The target is an RNA polymerase sigma factor from Actinomycetes, possibly just one domain of it. Sigma factors direct the polymerase to promoters. The site is mostly helical, mixing nonpolar side chains with many arginines.

Target sequence: MTAYPAGPQAGAPGAPAGTPGAAIGAPGAPAGRERPNVQVGDADLIRRSRTDPEVFAALFDRYSGMLYRYVSRRLGPEAAEDMVGETFLVAFSRRDRYDLAHHDARPWLFGIITKLISRHHRAEAARYRALRRSPVDGPVEGPADMVAAGVTATAARPALAEALAGLPRRDLDVLLLVAWGDLAYEEVARALDIPVGTVRSRLNRARRKVRAALGDTNPMHEEE

The starting design, an 81-residue minibinder: MTKREELREKIVNGEISVSELDEEEQEILLEMLKEWLDNDDDDEEPTDDDRKILKFIFDPFAKDYAYSARRKIFNGDDDDD

The two are predicted to dock like this:
């Protein structure tokens, strides 16, 4: 016979790994604990989550929207929810290794999601390669083809998107973390585990390549 | 206040979306992007307002970028660094 309410919160103390903490990525279960609060520091949440896993949900609540928007821009919305969830599963599993001297967890989370995006691209490439071995129809039309078929669009949009997609991944990651990730150069350096000088050189190279793809003709260039 | 300064303020304050830009405003936005791309001061980081502008500039290309990135993966051109 089990006592319903305030009964034993602590099960047998010797099974921590087998206990579903339910704190990671759990749908905002009302644990009766603090809801996300921007005044509580990220490092403190992570530190506390090492002994009270449910506290980690506050980090998810704080940053899942930010990460969802970033992934939606990089991969499209179809992959974004699962990728954000996986990011927080990885983050939770690594919470004991987080350097608590870093009060802002954003670079850490962006580092994780950047690696997961890379893994996703490799998995997609392998899947497409397998499909090409089968006798299947040619590639379907994409948005750029639909635009060329008569949908009004600015002339610069397809060139910019193609330039970004053509960047080496290392340069692209830096550019997009600055543009969409809202990270300072030192934060990008931490996210990618590279020197800040490398961040600057990759960004500079990325900017030059994108600029060249946009061309040098601008009708507004000659105006007063 | 110039048209450029007006547009910048609207973007920073969240008072305009990309779909509301007329042709002149679209050209102004493209010039802002080109100026950022041409900046060769490696140490100069964007301000918070500059970051709002960059996000506004790059957001309309997200769908086209995601499609183009997938097509490069599909064609086998996507090498790891």
């Amino acid at each position: 016979m089990t006592a319903y309410p305030a009964g034993p919160q602590a099960g047998a103390p010797g099974a921590p790994a087998g206990t579903p903490g339910a704190a990671i990525g759990a749908p905002g279960a009302p644990a009766g604990r603090e809801r996300p609060n921007v005044q509580v520091g990220d490092a403190d949440l992570i530190r506390r989550s090492r002994t009270d896993p449910e506290v980690f949900a506050a980090l998810f609540d704080r940053y899942s929207g930010m990460l969802y928007r970033y992934v939606s821009r990089r991969l499209g919305p179809e992959a974004a929810e699962d990728m954000v969830g996986e990011t927080f599963l990885v983050a939770f599993s690594r919470r004991d290794r987080y350097d608590l001297a870093h009060h802002d967890a954003r670079p850490w989370l962006f580092g994780i999601i950047t690696k997961l995006i890379s893994r996703h691209h490799r998995a997609e490439a392998a899947r497409y390669r397998a499909l090409r071995r089968s006798p299947v129809d040619g590639p379907v039309e994409g948005p750029a083809d639909m635009v060329a078929a008569g949908v009004t669009a600015t002339a610069a949009r397809p060139a910019l998107a193609e330039a970004l997609a053509g960047l080496p991944r290392r340069d692209l990651d830096v550019l997009l973390l600055v543009a969409w990730g809202d990270l300072a150069y030192e934060e990008v350096a931490r996210a990618l585990d590279i020197p800040v000088g490398t961040v600057r050189s990759r960004l500079n190279r990325a900017r030059r390549k994108v600029r060249a793809a946009l061309g040098d003709t601008n009708p507004m260039h000659e105006e007063e | 206040m110039t048209k450029r300064e007006e547009l910048r303020e609207k973007i920073v304050n969240g008072e305009i979306s990309v779909s509301e830009l007329d042709e002149e405003e679209q050209e102004i936005l493209l010039e802002m992007l080109k100026e950022w791309l041409d900046n060769d001061d490696d140490d100069e980081e964007p301000t918070d307002d500059d970051r709002k502008i960059l996000k506004f500039i790059f957001d309309p290309f997200a769908k086209d970028y995601a499609y183009s990135a997938r097509r490069k993966i599909f064609n086998g051109d996507d090498d790891d660094d």

The binder meets the site with its second and third helices, the loop between them and its tail. All structures and binding effects here are computed, not measured. Each design is compared with the parent sequence, the best so far, and mutations always refer to the binder.

## A proline in the third helix

What does Asp38Ser/Tyr65Pro/Phe74Lys do? It comes out behind in the prediction. Tyr65 lies against target Leu164, Leu172, Leu176 and Trp180, and Phe74 against target Tyr128; neither replacement keeps a steady contact, and the pose shifts. Ser38 trades a salt bridge to target Arg211 for a hydrogen bond. Lost aromatic packing and proline's strain on a helix are plausible causes.

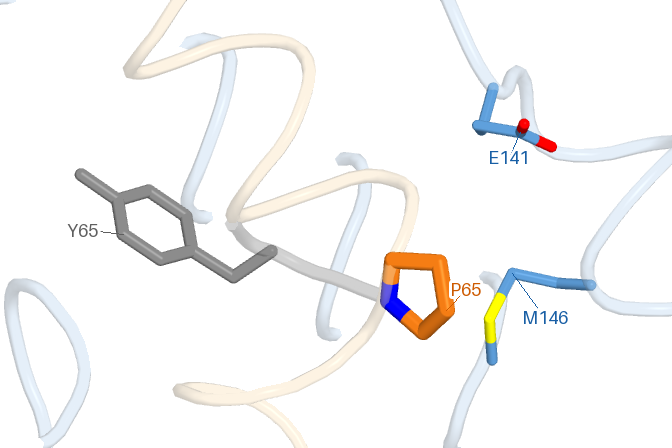
Tyr65Pro near target Glu141 and Met146, with the old binder overlaid on the new pose, the old side chain gray, the new orange and the target blue. Here and below, any dashes link polar atoms that lie close in one sampled model; some don't hold up in repeat predictions, and the text doesn't count them.

## Moving an aromatic ring

How does Glu45Phe/Phe58Met/Asp81Glu fare? It is expected to reduce affinity. Phe45 loses the hydrogen bond to the backbone of target Tyr185, Met58 keeps much of the nonpolar packing but misses target Leu160, and Glu81 gives up the salt bridge to target Arg170. Their separate effects are unresolved.

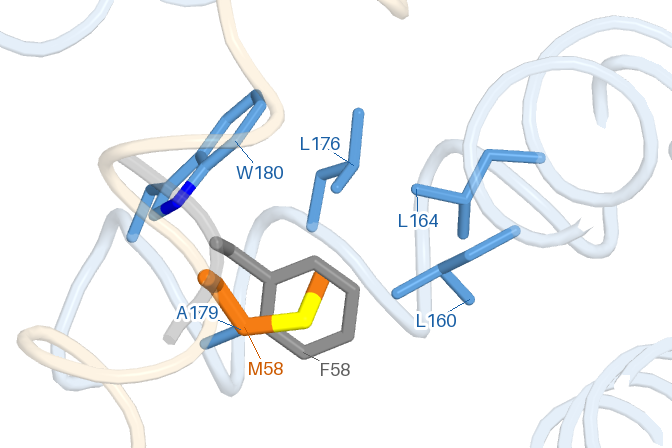
Phe58Met with target Leu160, Leu164, Leu176, Ala179 and Trp180.

## Relocating a positive charge

And Leu33Lys/Asp42Glu/Arg70Leu? This design falls far behind in the prediction, and the model cannot place it reliably. In the parent sequence, Leu33 rests on target Leu214 and Asp42's backbone hydrogen-bonds to target Arg200. A lysine beside that leucine may be costly, but without a pose this is conjecture.

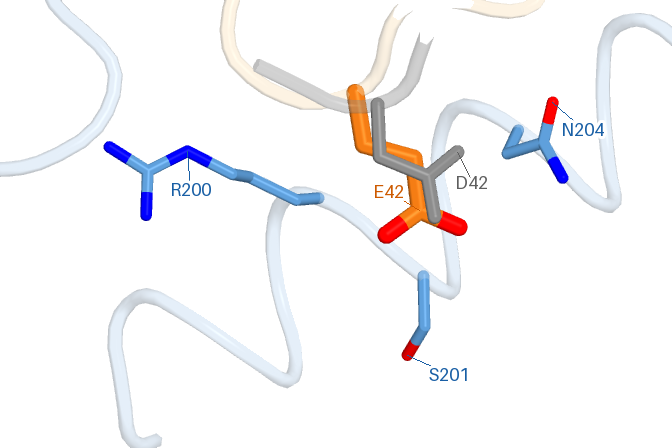
Asp42Glu with target Arg200, Ser201 and Asn204.

## Larger rings

Does Glu31Asp/Ser68His/Phe74Trp matter? Predicted affinity holds level. Trp74 meets target Tyr128 as phenylalanine does, His68 settles against target Ala161, and position 31 stays out of steady contact. Either ring seems acceptable at 74.

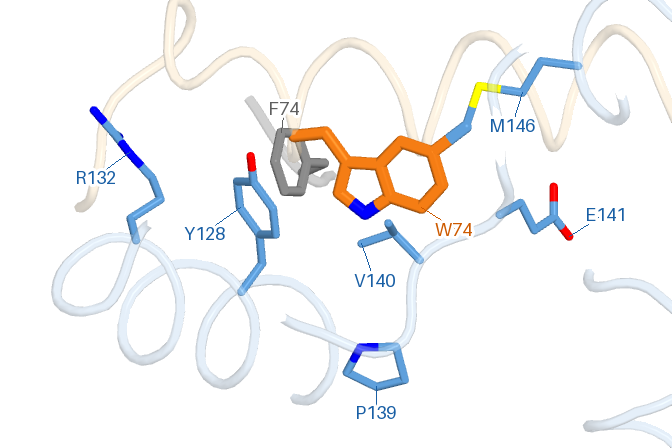
Phe74Trp with target Tyr128, Arg132 and nearby residues.

## Removing an acid

What follows from Asp64Ala? The prediction hardly moves. The salt bridge to target Arg157 disappears and alanine touches target Pro143, so the charge pair appears dispensable.

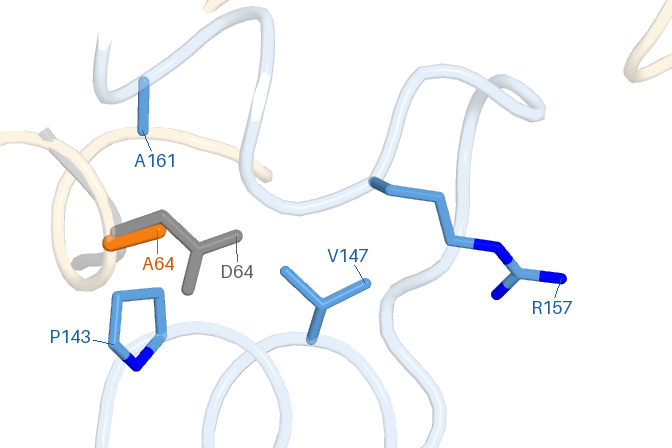
Asp64Ala with target Pro143, Val147, Arg157 and Ala161.

## Adding arginines

Where does Glu27Asp/Phe61Arg/Asp78Arg land? It draws roughly even in the prediction. Yet Phe61's packing on target Arg157 and Leu160 is gone, as is Asp78's salt bridge to target Arg169, while position 27 remains unengaged. The pose is different, and the contacts do not explain the tie.

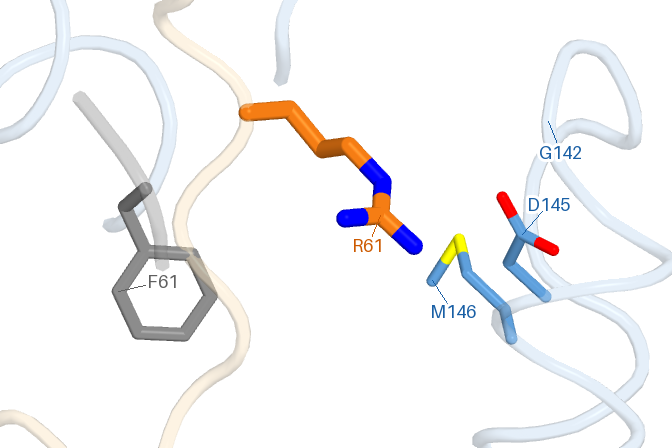
Phe61Arg near target Gly142, Asp145 and Met146, with the old binder overlaid on the new pose.

## Reversing a loop charge

What about Glu45Lys? It is expected to reduce affinity sharply. Glu45 lies against target Ala184 and Tyr185 and hydrogen-bonds to the latter's backbone, whereas lysine makes no lasting contact. Binder Arg51 also loses its backbone partners, target Val178 and Leu183. Glutamate can accept a bond from a backbone amide, which neither lysine nor the earlier phenylalanine side chain can, so it probably anchors the loop.

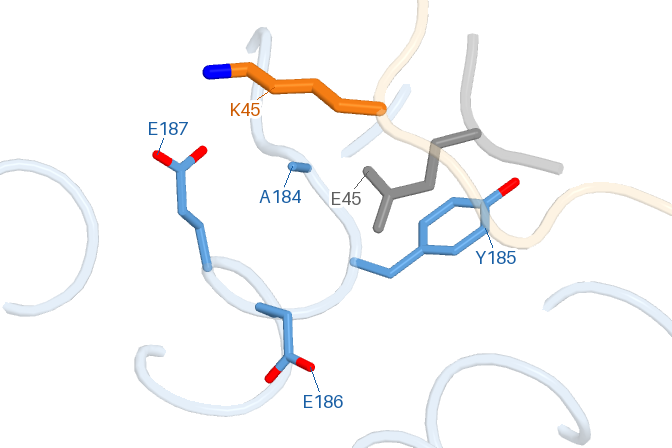
Glu45Lys with target Ala184, Tyr185, Glu186 and Glu187.

## The tip of the tail

Does Asp81Glu register on its own? Expected affinity is essentially unchanged. The longer acid only grazes target Arg170, losing the salt bridge. This suggests that the setback with Glu45Phe/Phe58Met/Asp81Glu stems from position 45, 58 or both.

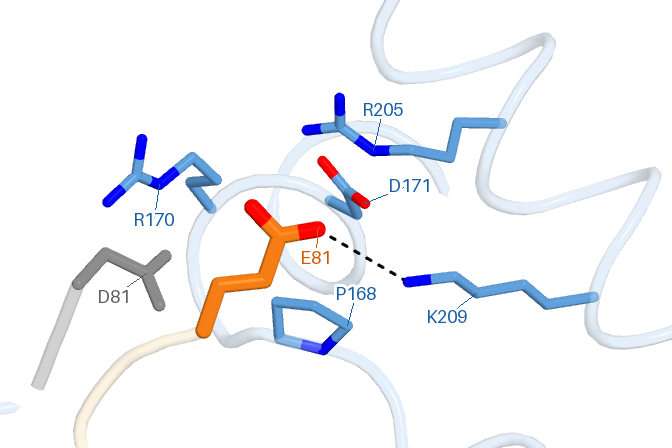
Asp81Glu near target Arg170 and Arg205, with the old binder overlaid on the new pose.

## Bulkier nonpolar side chains

How does Glu31Ser/Ala69Ile/Asp78Trp compare? It comes out ahead in the prediction and becomes the parent sequence. Where Ala69 only brushes target Ala165, isoleucine packs against both it and target His121. Trp78 exchanges the salt bridge to target Arg169 for contact with target His121, Arg122 and Ala125. Ser31 has no steady partner. Better coverage around His121 likely helps, though no mutation can be credited alone.

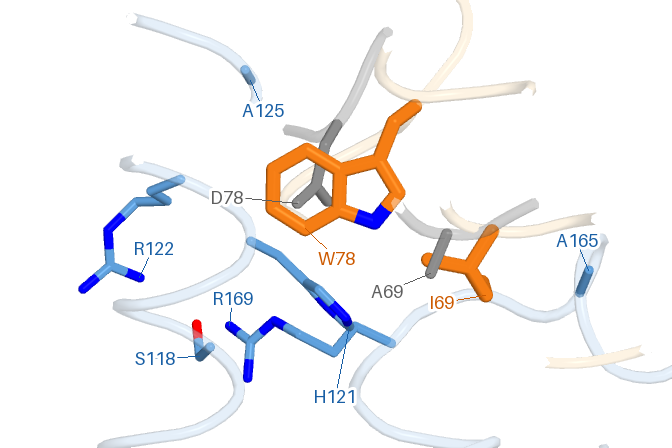
Asp78Trp and Ala69Ile with target His121, Arg122, Ala125, Ala165 and Arg169.

## A ring in the second helix

What happens with Leu33Tyr? The prediction puts it behind the parent sequence. Tyrosine presses on target Leu160, Leu214 and Pro219, which leucine only skims. The added contact does not explain the loss; perhaps the bulk or the hydroxyl suits this nonpolar spot poorly.

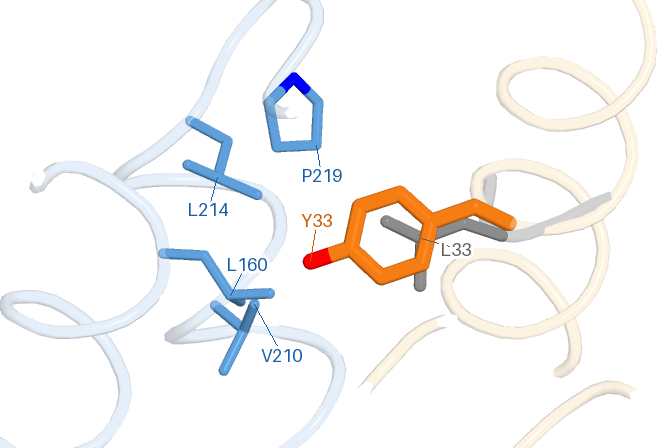
Leu33Tyr with target Leu160, Val210, Leu214 and Pro219.

## Replacing a proline

And Pro60Phe? It is expected to enhance affinity, and is carried forward. Pro60 has no steady contact in the parent sequence, whereas Phe60 packs against target Arg157 and hydrogen-bonds to it through the backbone. Binder Glu27 and Leu30 also engage target Ala153. An aromatic face suits arginine's flat charged group, and removing proline may relax the third helix.

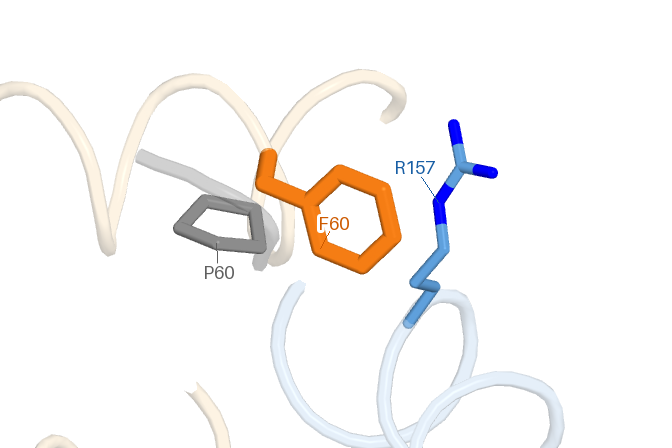
Pro60Phe with target Arg157.

## The end of the second helix

Does Asp38Tyr change things? The design ties in the prediction. Tyrosine packs on target Arg211 in place of a salt bridge, while binder Asp40 picks up that charge pairing, possibly compensating.

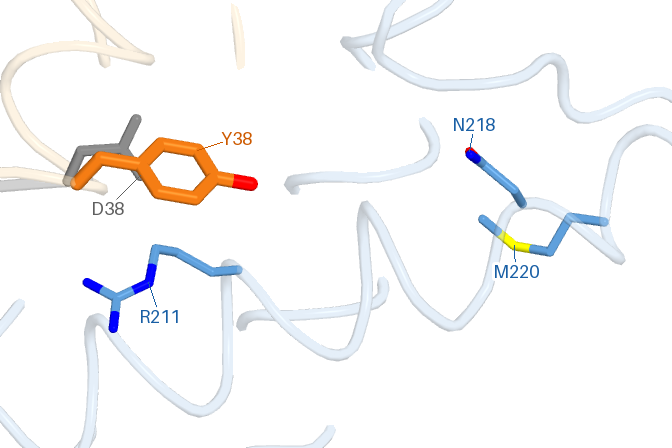
Asp38Tyr with target Arg211, Asn218 and Met220.

## Trimming positive charge

What comes of Lys34Met/Arg51His/Lys63Pro? Predicted affinity stays about the same. Met34 gains contact with target Arg211 and Leu214, and Pro63 removes a positive charge near target Arg157. His51 swaps a salt bridge to target Asp182 for a hydrogen bond to the backbone of target Val178. Plausible local gains need not add up to a better design.

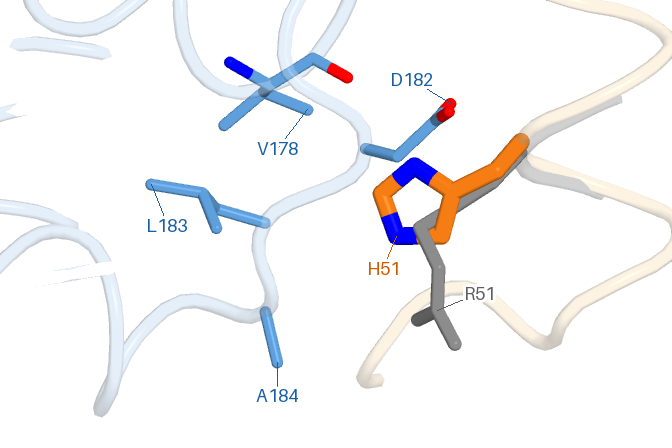
Arg51His with target Val178, Asp182, Leu183 and Ala184.

## An acid at the loop's start

Is Lys34Met/Asn39Asp/Lys63Pro any different? It too finishes level in the prediction. Met34 reaches target Arg211 and Pro63 again removes the like charge, but Asp39 loses the backbone hydrogen bond to target Arg207. The effects may be small or may cancel.

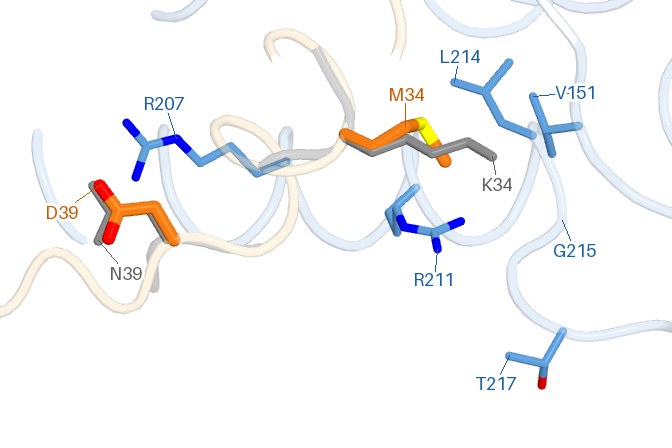
Lys34Met and Asn39Asp with target Arg207, Arg211 and Leu214.

## Histidine by itself

What does Arg51His do alone? It leaves expected affinity about where it is. Histidine sits against target Asp182 and Leu183 and bonds to the backbone of target Val178, apparently an adequate substitute for arginine's salt bridge.

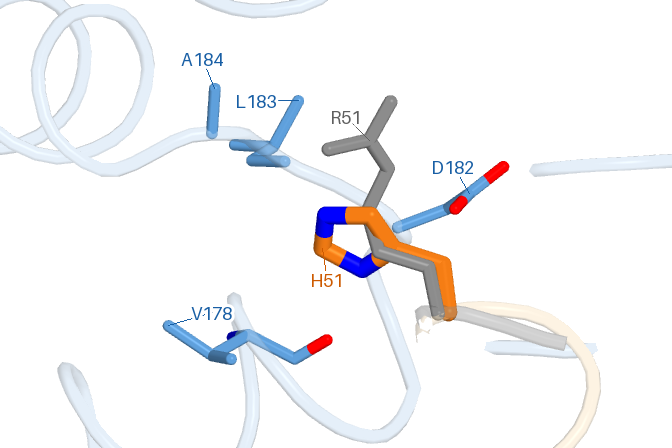
Arg51His with target Val178, Asp182, Leu183 and Ala184.

## Changes across both helices

How about Gln26Phe/Arg51Glu/Ile73Val? A large drop in affinity is predicted. Phe26 packs on target Ala153, and Val73 keeps isoleucine's partners, target His121, Glu124, Ala125 and Tyr128. Glu51, however, puts a negative charge beside target Asp182. Repulsion is the likeliest explanation, although that mutation is not tested alone.

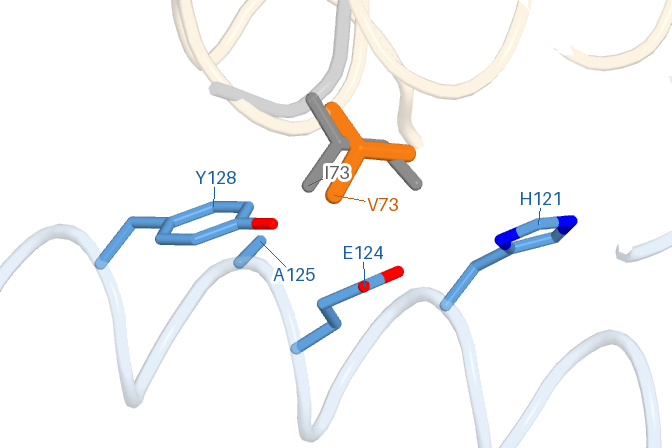
Ile73Val with target His121, Glu124, Ala125 and Tyr128.

## Along the third helix

Where does Arg51Leu/Phe58Lys/Phe61Met end up? It comes out far behind in the prediction. The pose shifts and none of the new side chains holds a contact. Gone are Arg51's salt bridge, Phe61's packing around target Leu160, and Phe58's fit among target Leu164, Leu175, Leu176, Ala179 and Trp180. That nonpolar patch is probably inhospitable to lysine, but the other mutations may share the blame.

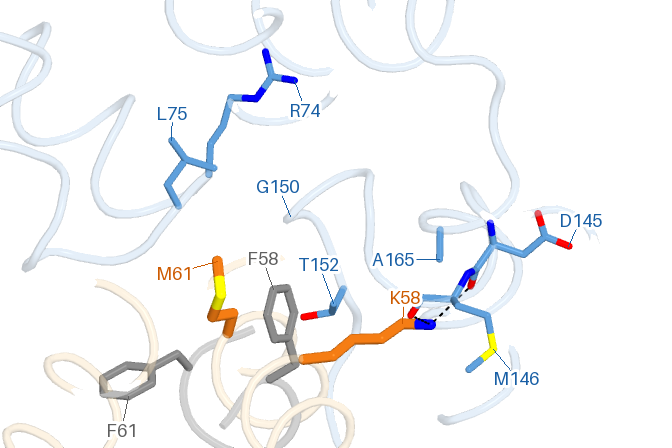
Phe58Lys and Phe61Met near target Arg74, Leu75 and Met146, with the old binder overlaid on the new pose.

## Methionine by itself

Does Lys34Met matter alone? The prediction shows no real difference. Methionine reaches target Arg211, where lysine has no steady contact, but binder Leu37 loses its backbone hydrogen bond to that arginine, perhaps an even trade.

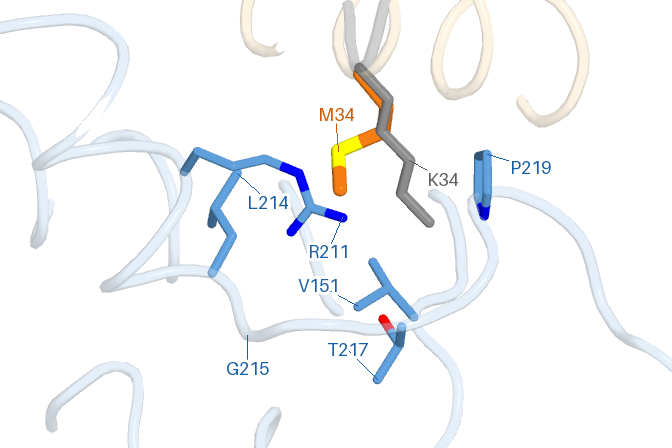
Lys34Met with target Arg211, Leu214 and nearby residues.

## What this target wants

The best design carries Glu31Ser/Pro60Phe/Ala69Ile/Asp78Trp. It comes out far ahead of the start in the prediction, with a confidently modelled interface.

Final sequence: MTKREELREKIVNGEISVSELDEEEQEILLSMLKEWLDNDDDDEEPTDDDRKILKFIFDFFAKDYAYSIRRKIFNGDWDDD

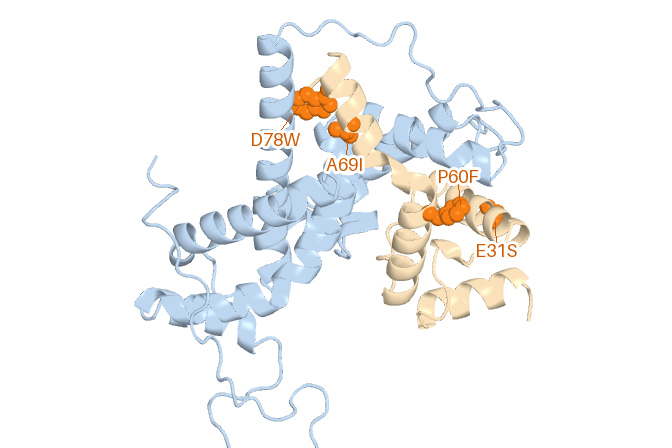
The final complex, with the target pale blue, the binder pale orange and side chains that differ from the start as orange spheres.

The predictions favor aromatic binder residues Phe58 and Tyr65 on the nonpolar surface around target Leu164, Leu176 and Trp180, with Phe61 alongside. Trp36 and Leu37 pack around target Arg207, though neither is varied. The predicted gains come from phenylalanine at 60, against target Arg157, and from the design placing isoleucine at 69 and tryptophan at 78 around target His121. Position 74 accommodates phenylalanine or tryptophan against target Tyr128.

Among polar positions, the predictions favor glutamate at 45, bonded to the backbone of target Tyr185, and arginine or histidine at 51, beside target Asp182. The salt bridges from 38, 64 and 81 appear expendable. They argue against lysine at 45 and tyrosine at 33 and, less certainly because other mutations accompany them, against an acid at 51, lysine at 33 or 58, and proline at 65.